Shaping a minibinder for an AraC-type domain

The target is an AraC-type arabinose-binding/dimerisation domain-containing protein from Streptosporangiaceae, possibly just one domain of it: MTVVRAGSRWRDHRPAWSDLTAAGIFRMPAAGGHFDRHHHDCAEYWLIINGQATVWSGGHTYHVGPGDLLCTPTGDEHDILAVHSPLLGFFFEGPLPPGGRPGHLHTSPEQAAGHAVPLLPLPTDFTGSHHLA

The starting binder has 92 residues: MLVFDSLDELERAVDRLLDRNPDAGPSAWFDANPSTGELTLLVVIYTLDDNGQVTRQRFVFRGDGRDPRLVRRARRYYDRILERDRDSPLPH

Folding the sequences together gives this model.
């Protein structure tokens, strides 16, 4: 299998030669979004396809927009602090090492419970991309 | 938030919701503290409706953290949740 179609579950369609732990489309609406701050036992990448957001990764805040790639190493927490428009992205996760745990890992029950993601005006000092190049 | 008196009841409720929502994105927390005697299993399930709206449901079991059989059973369920649904359309 050489093409995994949009909306397909990675675990059901993963090419046998791929070592990616997970991959897929993700969305965050402008209103009513929720996110659980977490880390993984593998690296994770968010490619923003559409929309703008303020995100947190590894102790730092970033502005991200279409075409930007957020790269989060193994063990670093990441989060969505706000959206500035409806967000569409593609995520993928690197290989899970031996003994690594899949999925969202948390340092507290409050993180696991998640938080609302507010819609806020685009910051005047926004440094993320505005459009796909 | 749904609070459960037994681990069995939490497992049935979570399993039913996940079976009906194969694209759901679970989040979970497990902690067993022998010093306080507290055991907590939290499962949070995000589902998407036809309009792309996210619904969050929280399932909580609290039990005796000094009961090793209960702790092992709760930990096994937590591990199964971590394995179950990694392909959620929700942010990762």
């Amino acid at each position: 299998m050489t093409v995994v179609r949009a909306g397909s579950r990675w675990r059901d369609h993963r090419p046998a030669w791929s070592d990616l732990t997970a991959a897929g489309i993700f969305r965050m609406p402008a209103a009513g979004g929720h996110f659980d701050r977490h880390h993984h036992d593998c690296a994770e990448y968010w490619l923003i396809i559409n929309g703008q957001a303020t995100v947190w990764s590894g102790g730092h805040t970033y502005h991200v927009g279409p075409g930007d790639l957020l790269c989060t190493p193994t063990g670093d927490e990441h989060d969505i602090l706000a959206v500035h428009s409806p967000l569409l992205g593609f995520f993928f996760e690197g290989p899970l090492p031996p003994g690594g745990r899949p999925g969202h890992l948390h340092t507290s029950p409050e993180q696991a419970a998640g938080h609302a993601v507010p819609l806020l005006p685009l910051p005047t000092d926004f440094t993320g991309s505005h459009h796909l190049a | 938030m749904l609070v459960f008196d037994s681990l069995d009841e939490l497992e049935r409720a979570v399993d039913r919701l996940l079976d009906r929502n194969p694209d759901a994105g679970p989040s979970a927390w497990f902690d067993a503290n022998p010093s306080t005697g507290e055991l907590t299993l939290l499962v949070v399930i995000y589902t998407l409706d036809d309009n792309g709206q996210v619904t969050r449901q929280r399932f909580v079991f609290r039990g005796d953290g000094r009961d090793p059989r209960l702790v092992r059973r709760a930990r096994r369920y937590y591990d199964r949740i971590l394995e179950r649904d990694r392909d959620s359309p929700l942010p990762h």

The binder's strands lie against the target's His106 to Gly114 stretch, its second helix meets target Pro102, and its tail reaches a hydrophobic patch around target Phe26, Phe35 and Phe91. All structures and binding effects here are computed, not measured. Every substitution is in the binder, and each mutant is built on and compared with the reference, the best design so far.

1. Problem: What do Trp29 to Tyr, Gln57 to Thr, Pro89 to Ser and Pro91 to Phe do? Solution: The predicted effect is neutral. Tyr29 covers target His106 to Pro109 as tryptophan did, suggesting that either aromatic ring serves. The tail loses hydrophobic packing and a backbone hydrogen bond, perhaps offset by a new salt bridge from binder Asp23 to target Arg9.

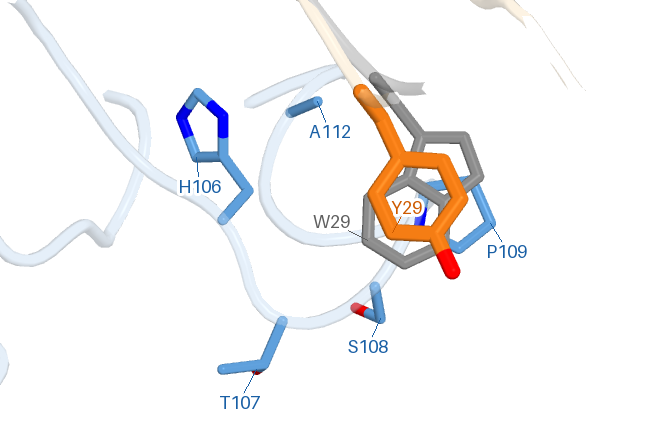
Trp29 to Tyr beside target His106 to Pro109, with the old side chain gray, the new one orange and target residues blue. In every panel, a dashed line is a polar contact in that particular model; the description keeps to bonds found in a majority of the models.

2. Problem: How does a mutant with Leu42 to Val, Arg56 to Leu, Ser88 to Ile and His92 to Met fare? Solution: The modelled interface deteriorates sharply, leaving no reliable pose. Leucine cannot reproduce Arg56's side-chain hydrogen bonds to the backbone of target Ala113 and Gly114, and valine may fall short of target Pro109, but neither is tested alone.

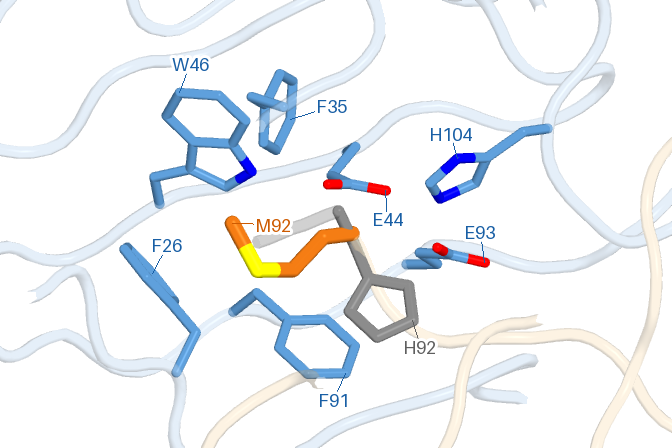
His92 to Met near target Phe26, Phe35 and Phe91.

3. Problem: What follows from Arg58 to Met alone? Solution: The modelled interface improves, and this mutant becomes the reference. Arg58, on the fourth strand, had no lasting contact, and methionine only grazes target Ala113. An uncharged chain may suit that small nonpolar neighbor, though so light a touch explains little.

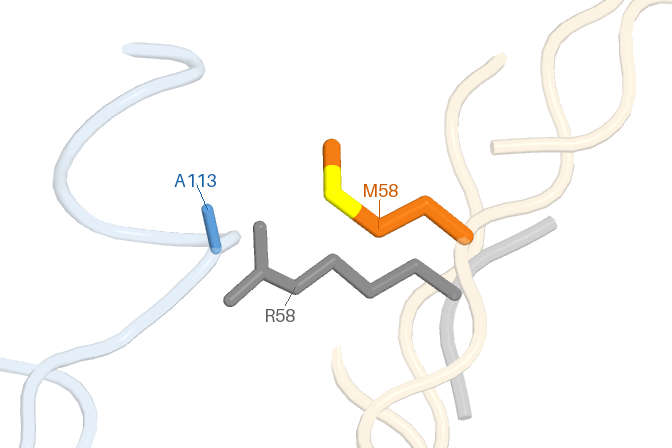
Arg58 to Met beside target Ala113.

4. Problem: What comes of Val44 to Gln, Pro89 to Trp, Pro91 to Trp and His92 to Leu? Solution: The predicted effect is strongly negative. The tail leaves target Phe26, Phe35 and Phe91, and positions 91 and 92 settle by target Arg27 instead. Polar Gln44 also loses valine's snug fit against target Ala113. The tryptophans find new packing, apparently too little to compensate.

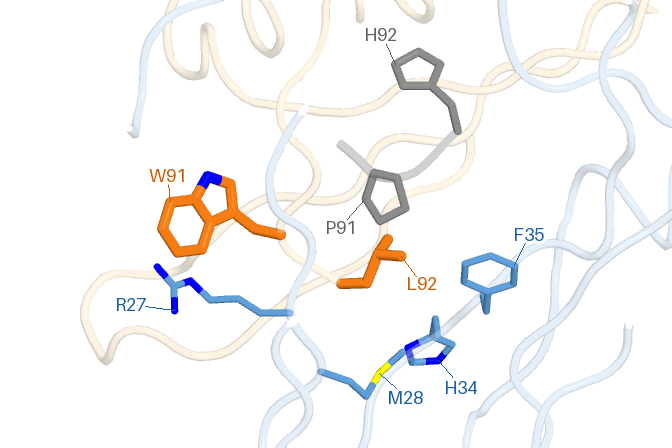
His92 to Leu and Pro91 to Trp near target Arg27, Met28 and Phe35, with the old binder laid onto the new pose.

5. Problem: What happens with Ser27 to Leu, Ala28 to His, Leu42 to Val and Val54 to Ser? Solution: The predicted effect is severely negative, and the binder cannot be placed with confidence. Ser27 hydrogen-bonded to target His106 and Ala112, which leucine's side chain cannot do. Shrinking positions 42 and 54 may also cost packing against target Pro109 and His34.

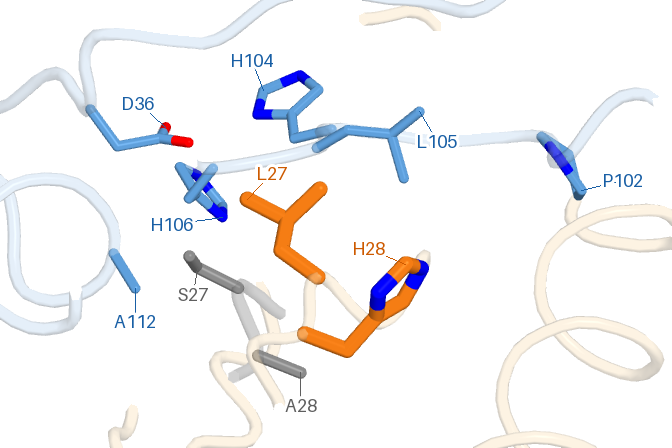
Ser27 to Leu and Ala28 to His near target His104, His106 and Ala112.

6. Problem: How do Trp29 to Ser, Tyr46 to His, Glu83 to Phe and Asp85 to Ser play out? Solution: The modelled interface deteriorates badly, with no dependable pose. One plausible cause is that tiny serine cannot replace Trp29's broad face against target His106 to Pro109. Tyr46, which met target His34 and Ala113, shrinks too.

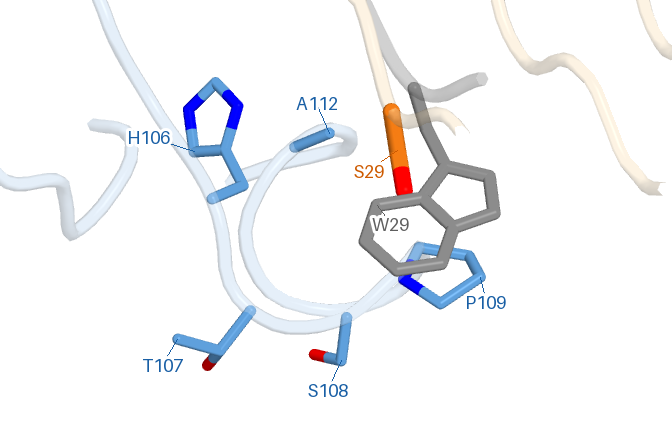
Trp29 to Ser beside target His106 to Pro109.

7. Problem: What is the effect of Val44 to Ile, Arg75 to Tyr, Leu82 to Phe and Asp87 to Tyr? Solution: It is strongly negative in the prediction, and no convincing complex emerges. Removing Arg75's like charge near target Arg101 sounds helpful, but larger side chains may crowd target Ala113, Pro102 or Arg11. The cause remains unresolved.

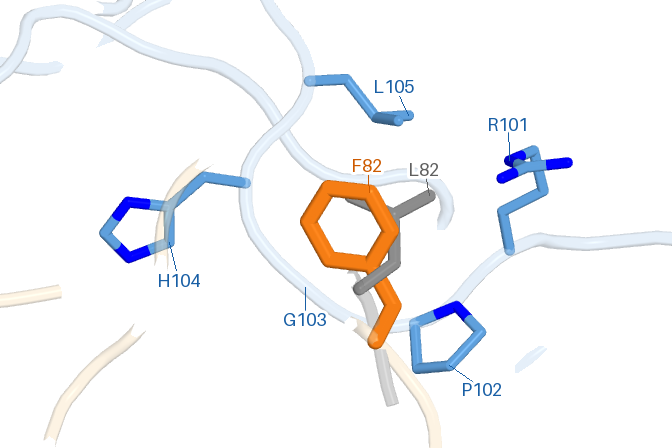
Leu82 to Phe beside target Arg101, Pro102 and Leu105.

8. Problem: Where do Trp29 to Val, Asp85 to Glu, Asp87 to Glu and Pro91 to Leu lead? Solution: The modelled interface deteriorates greatly, and the pose is again uncertain. Both acidic positions keep their charge, while position 29 loses its ring. Together with mutants 1 and 6, this suggests that the surface around target Pro109 favors an aromatic partner.

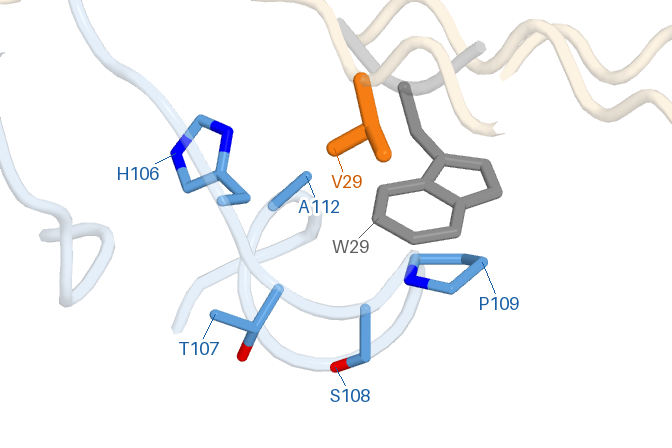
Trp29 to Val beside target His106 to Pro109.

9. Problem: What about Leu42 to Gln, Arg56 to Gly, Asp85 to Glu and Pro91 to Gln? Solution: The predicted effect is negative. Gln42 trades packing on target Pro109 for a hydrogen bond, Gly56 loses the bond to target Ala113, and Gln91 leaves target Phe26 and Phe35. Glu85 adds a bond to target His104 but approaches the like charge of target Asp36. The polar gains seem not to repay these costs.

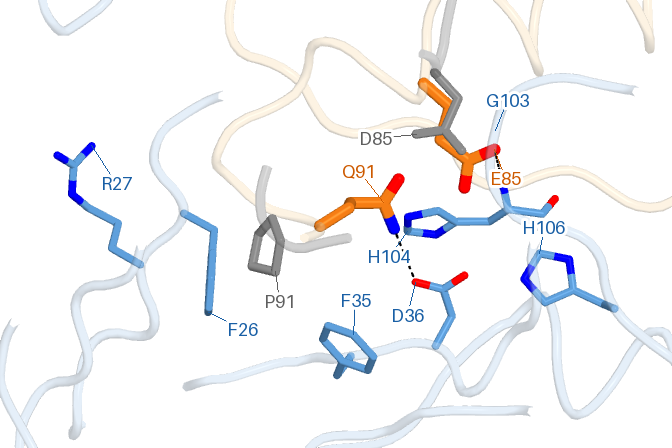
Pro91 to Gln and Asp85 to Glu near target Phe35, Asp36 and His104.

10. Problem: What results from Arg56 to Ala, Asp85 to Val, Arg86 to Tyr and Leu90 to Pro? Solution: The modelled interface deteriorates markedly. Ala56 and Val85 give up hydrogen bonds to target Ala113 and His104, and Tyr86 packs against target Ala22 rather than Pro102. The tail also loses target Phe35 and Phe91, possibly because proline restricts its backbone.

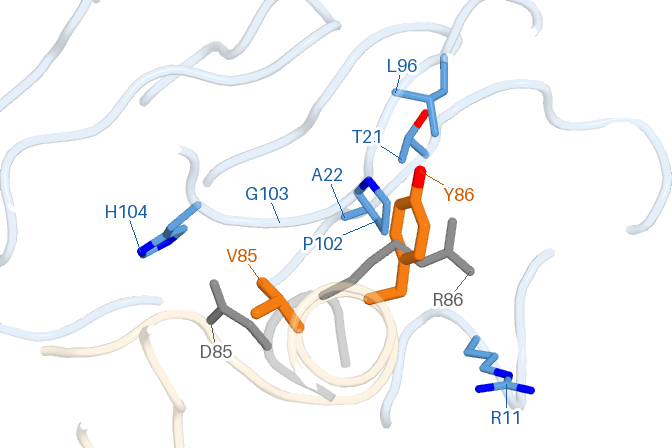
Arg86 to Tyr and Asp85 to Val near target Ala22, Pro102 and His104.

11. Problem: What does Glu83 to Ile do by itself? Solution: The modelled interface holds about level, so the reference stays. Glutamate formed a salt bridge with target Arg11 and rested on target Pro102, while isoleucine merely brushes both. That salt bridge therefore appears dispensable.

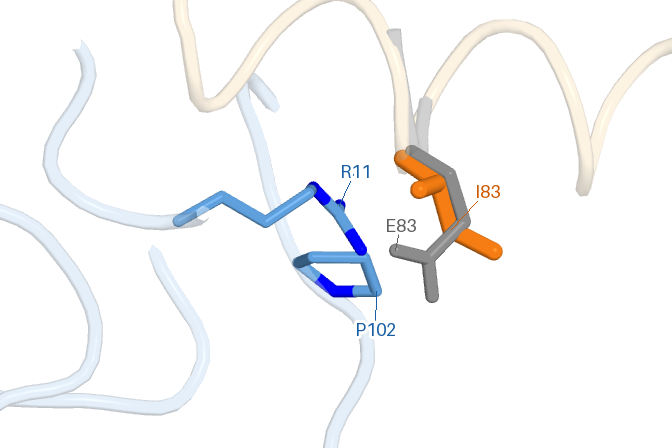
Glu83 to Ile beside target Arg11 and Pro102.

12. Problem: How do Val54 to Leu, Glu83 to Asn, Asp85 to Tyr and Asp87 to Gly fare together? Solution: Their predicted effect is negative. Tyr85 still engages target His104, but Leu54 slips off target His34 and Gly87 loses packing against target Arg11. The unchanged tail also lets go of target Phe35 and Phe91, which may contribute.

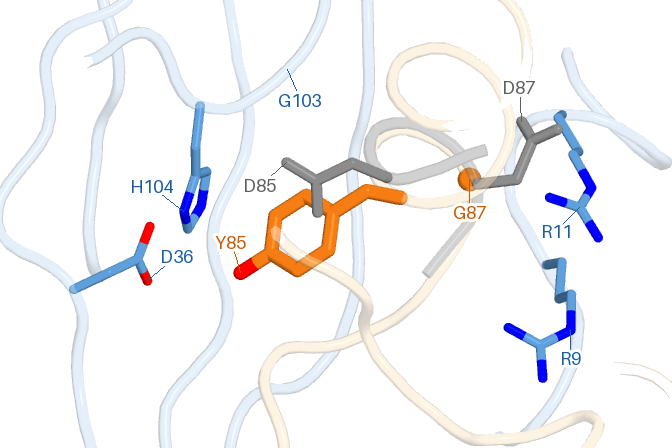
Asp85 to Tyr and Asp87 to Gly near target Arg9, Arg11 and His104.

13. Problem: What happens with Ala28 to Lys, Leu82 to Met, Pro89 to Phe and Leu90 to Asn? Solution: The modelled interface deteriorates. Position 28 swaps its backbone hydrogen bond with target His106 for a bond to target His104, and Met82 loses target Leu105. Phe89 and Asn90 find no stable partner, so the added ring seems to offer nothing.

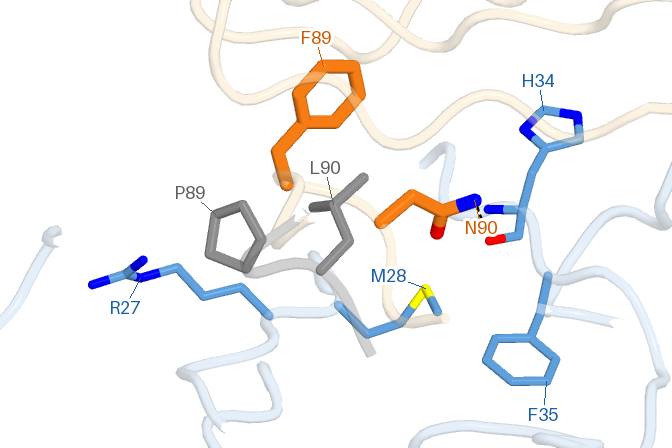
Pro89 to Phe and Leu90 to Asn near target Arg27, Met28 and Phe35, with the old binder laid onto the new pose.

14. Problem: What comes of Tyr46 to Trp, Arg86 to Ala, Pro91 to Leu and His92 to Phe? Solution: The predicted effect is positive, and all four enter the reference. Leu91 rests on target His104, while Phe92 nestles among target Phe26, Phe35, Trp46, Ile80 and Phe91, a greasy pocket that should suit it better than histidine. The binder's new Trp46 extends from target His34 to Phe35, Asp36 and Gly114. Ala86 keeps target Pro102 without arginine's like charge near target Arg11. The credit cannot be divided.

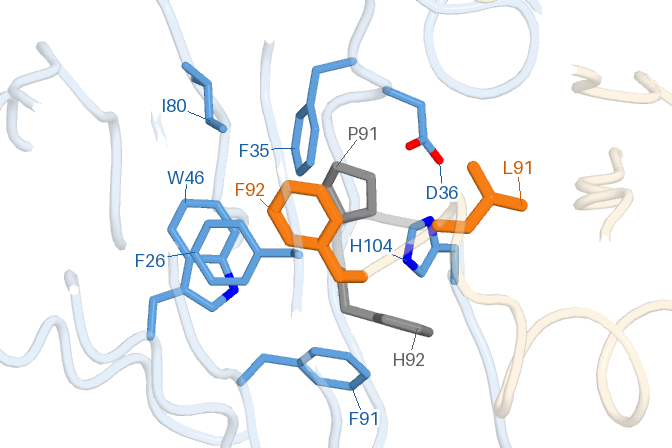
His92 to Phe and Pro91 to Leu near target Phe26, Phe35, Trp46, Ile80 and His104.

15. Problem: What follows from Ser27 to Thr, Leu42 to Phe, Arg56 to Lys and Asp85 to Ser? Solution: The modelled interface improves, and the whole set is carried forward. Thr27 keeps the hydrogen bond to target Ala112 and adds packing there and on target His106. Phe42 spreads from target Pro109 to Ala112 and Ala113, and Lys56 bonds to target His34 as well as Ala113. These gains plausibly outweigh Ser85's lost bond to target His104.

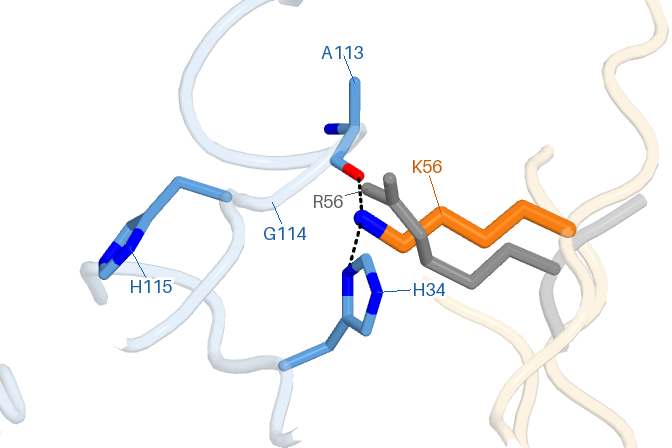
Arg56 to Lys beside target His34, Ala113 and Gly114.

16. Problem: What does Leu82 to Met do alone? Solution: The predicted effect is negative. Leucine sits against target Arg101, Pro102 and Leu105, whereas methionine moves to target Gly103 and His104. Binder Lys56 also loses target His34. Branched leucine probably fits this spot better than a flexible straight chain.

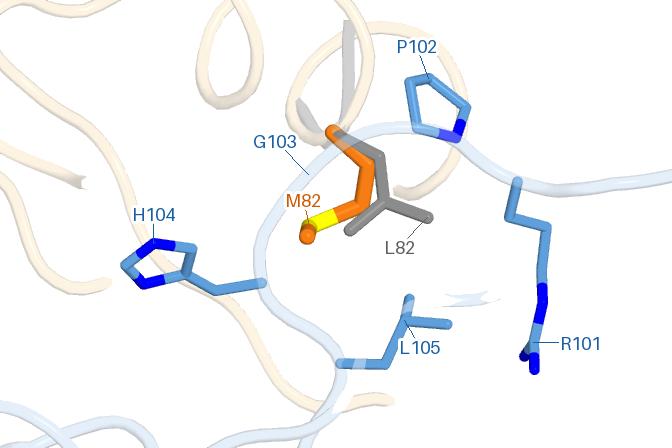
Leu82 to Met beside target Arg101 to Leu105.

17. Problem: Where do Leu82 to Phe, Ala86 to Ile, Leu91 to Gln and Phe92 to Arg lead? Solution: The modelled interface deteriorates steeply. Arg92 retains only target Phe91 from the pocket, as might be expected of a charge among hydrophobic residues, and Gln91 loses target His104. Phe82 and Ile86 add packing, but the pose shifts and binder Ala28 loses its bond to target His106.

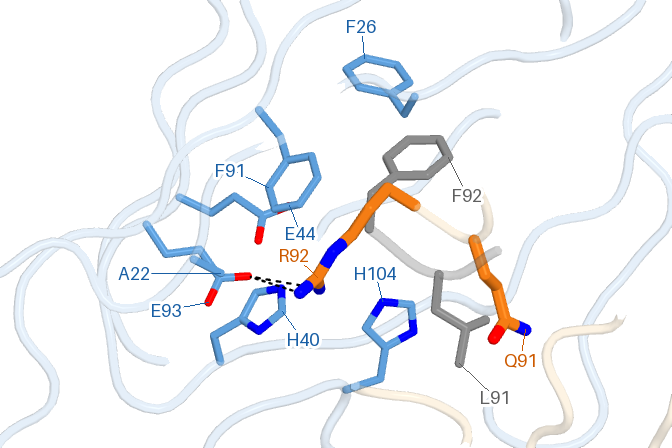
Phe92 to Arg and Leu91 to Gln near target Phe26, Phe91 and His104.

The best design is mutant 15, which includes the substitutions of mutants 3 and 14. Its interface is confidently modelled and predicted to be far better than the starting one: MLVFDSLDELERAVDRLLDRNPDAGPTAWFDANPSTGELTLFVVIWTLDDNGQVTKQMFVFRGDGRDPRLVRRARRYYDRILERSADSPLLF

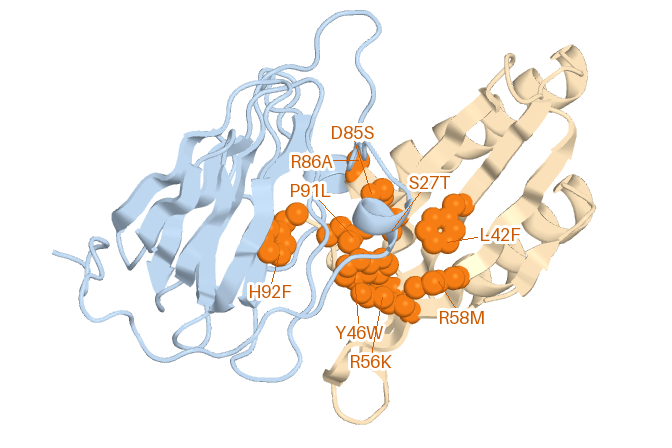
The final complex, with the target pale blue, the binder pale orange and side chains that differ from the start as orange spheres.

The predictions favor nonpolar packing supported by hydrogen bonds to the target's backbone. On the binder's strands, that means aromatics at 29 and 42 around target Pro109, tryptophan at 46 and valine at 54 by target His34, a small hydroxyl side chain at 27, alanine at 28, and lysine or arginine at 56 reaching target Ala113. Methionine is preferred to arginine at 58. The helix does best with leucine at 82 and accommodates alanine at 86 against target Pro102, while the tail favors phenylalanine at 92 in the hydrophobic pocket.

The predictions discourage small side chains at 29, 42 or 56, methionine or phenylalanine at 82, and a charge at 92. Only positions 58, 82 and 83 are tested singly, so the other preferences are inferences from combined substitutions.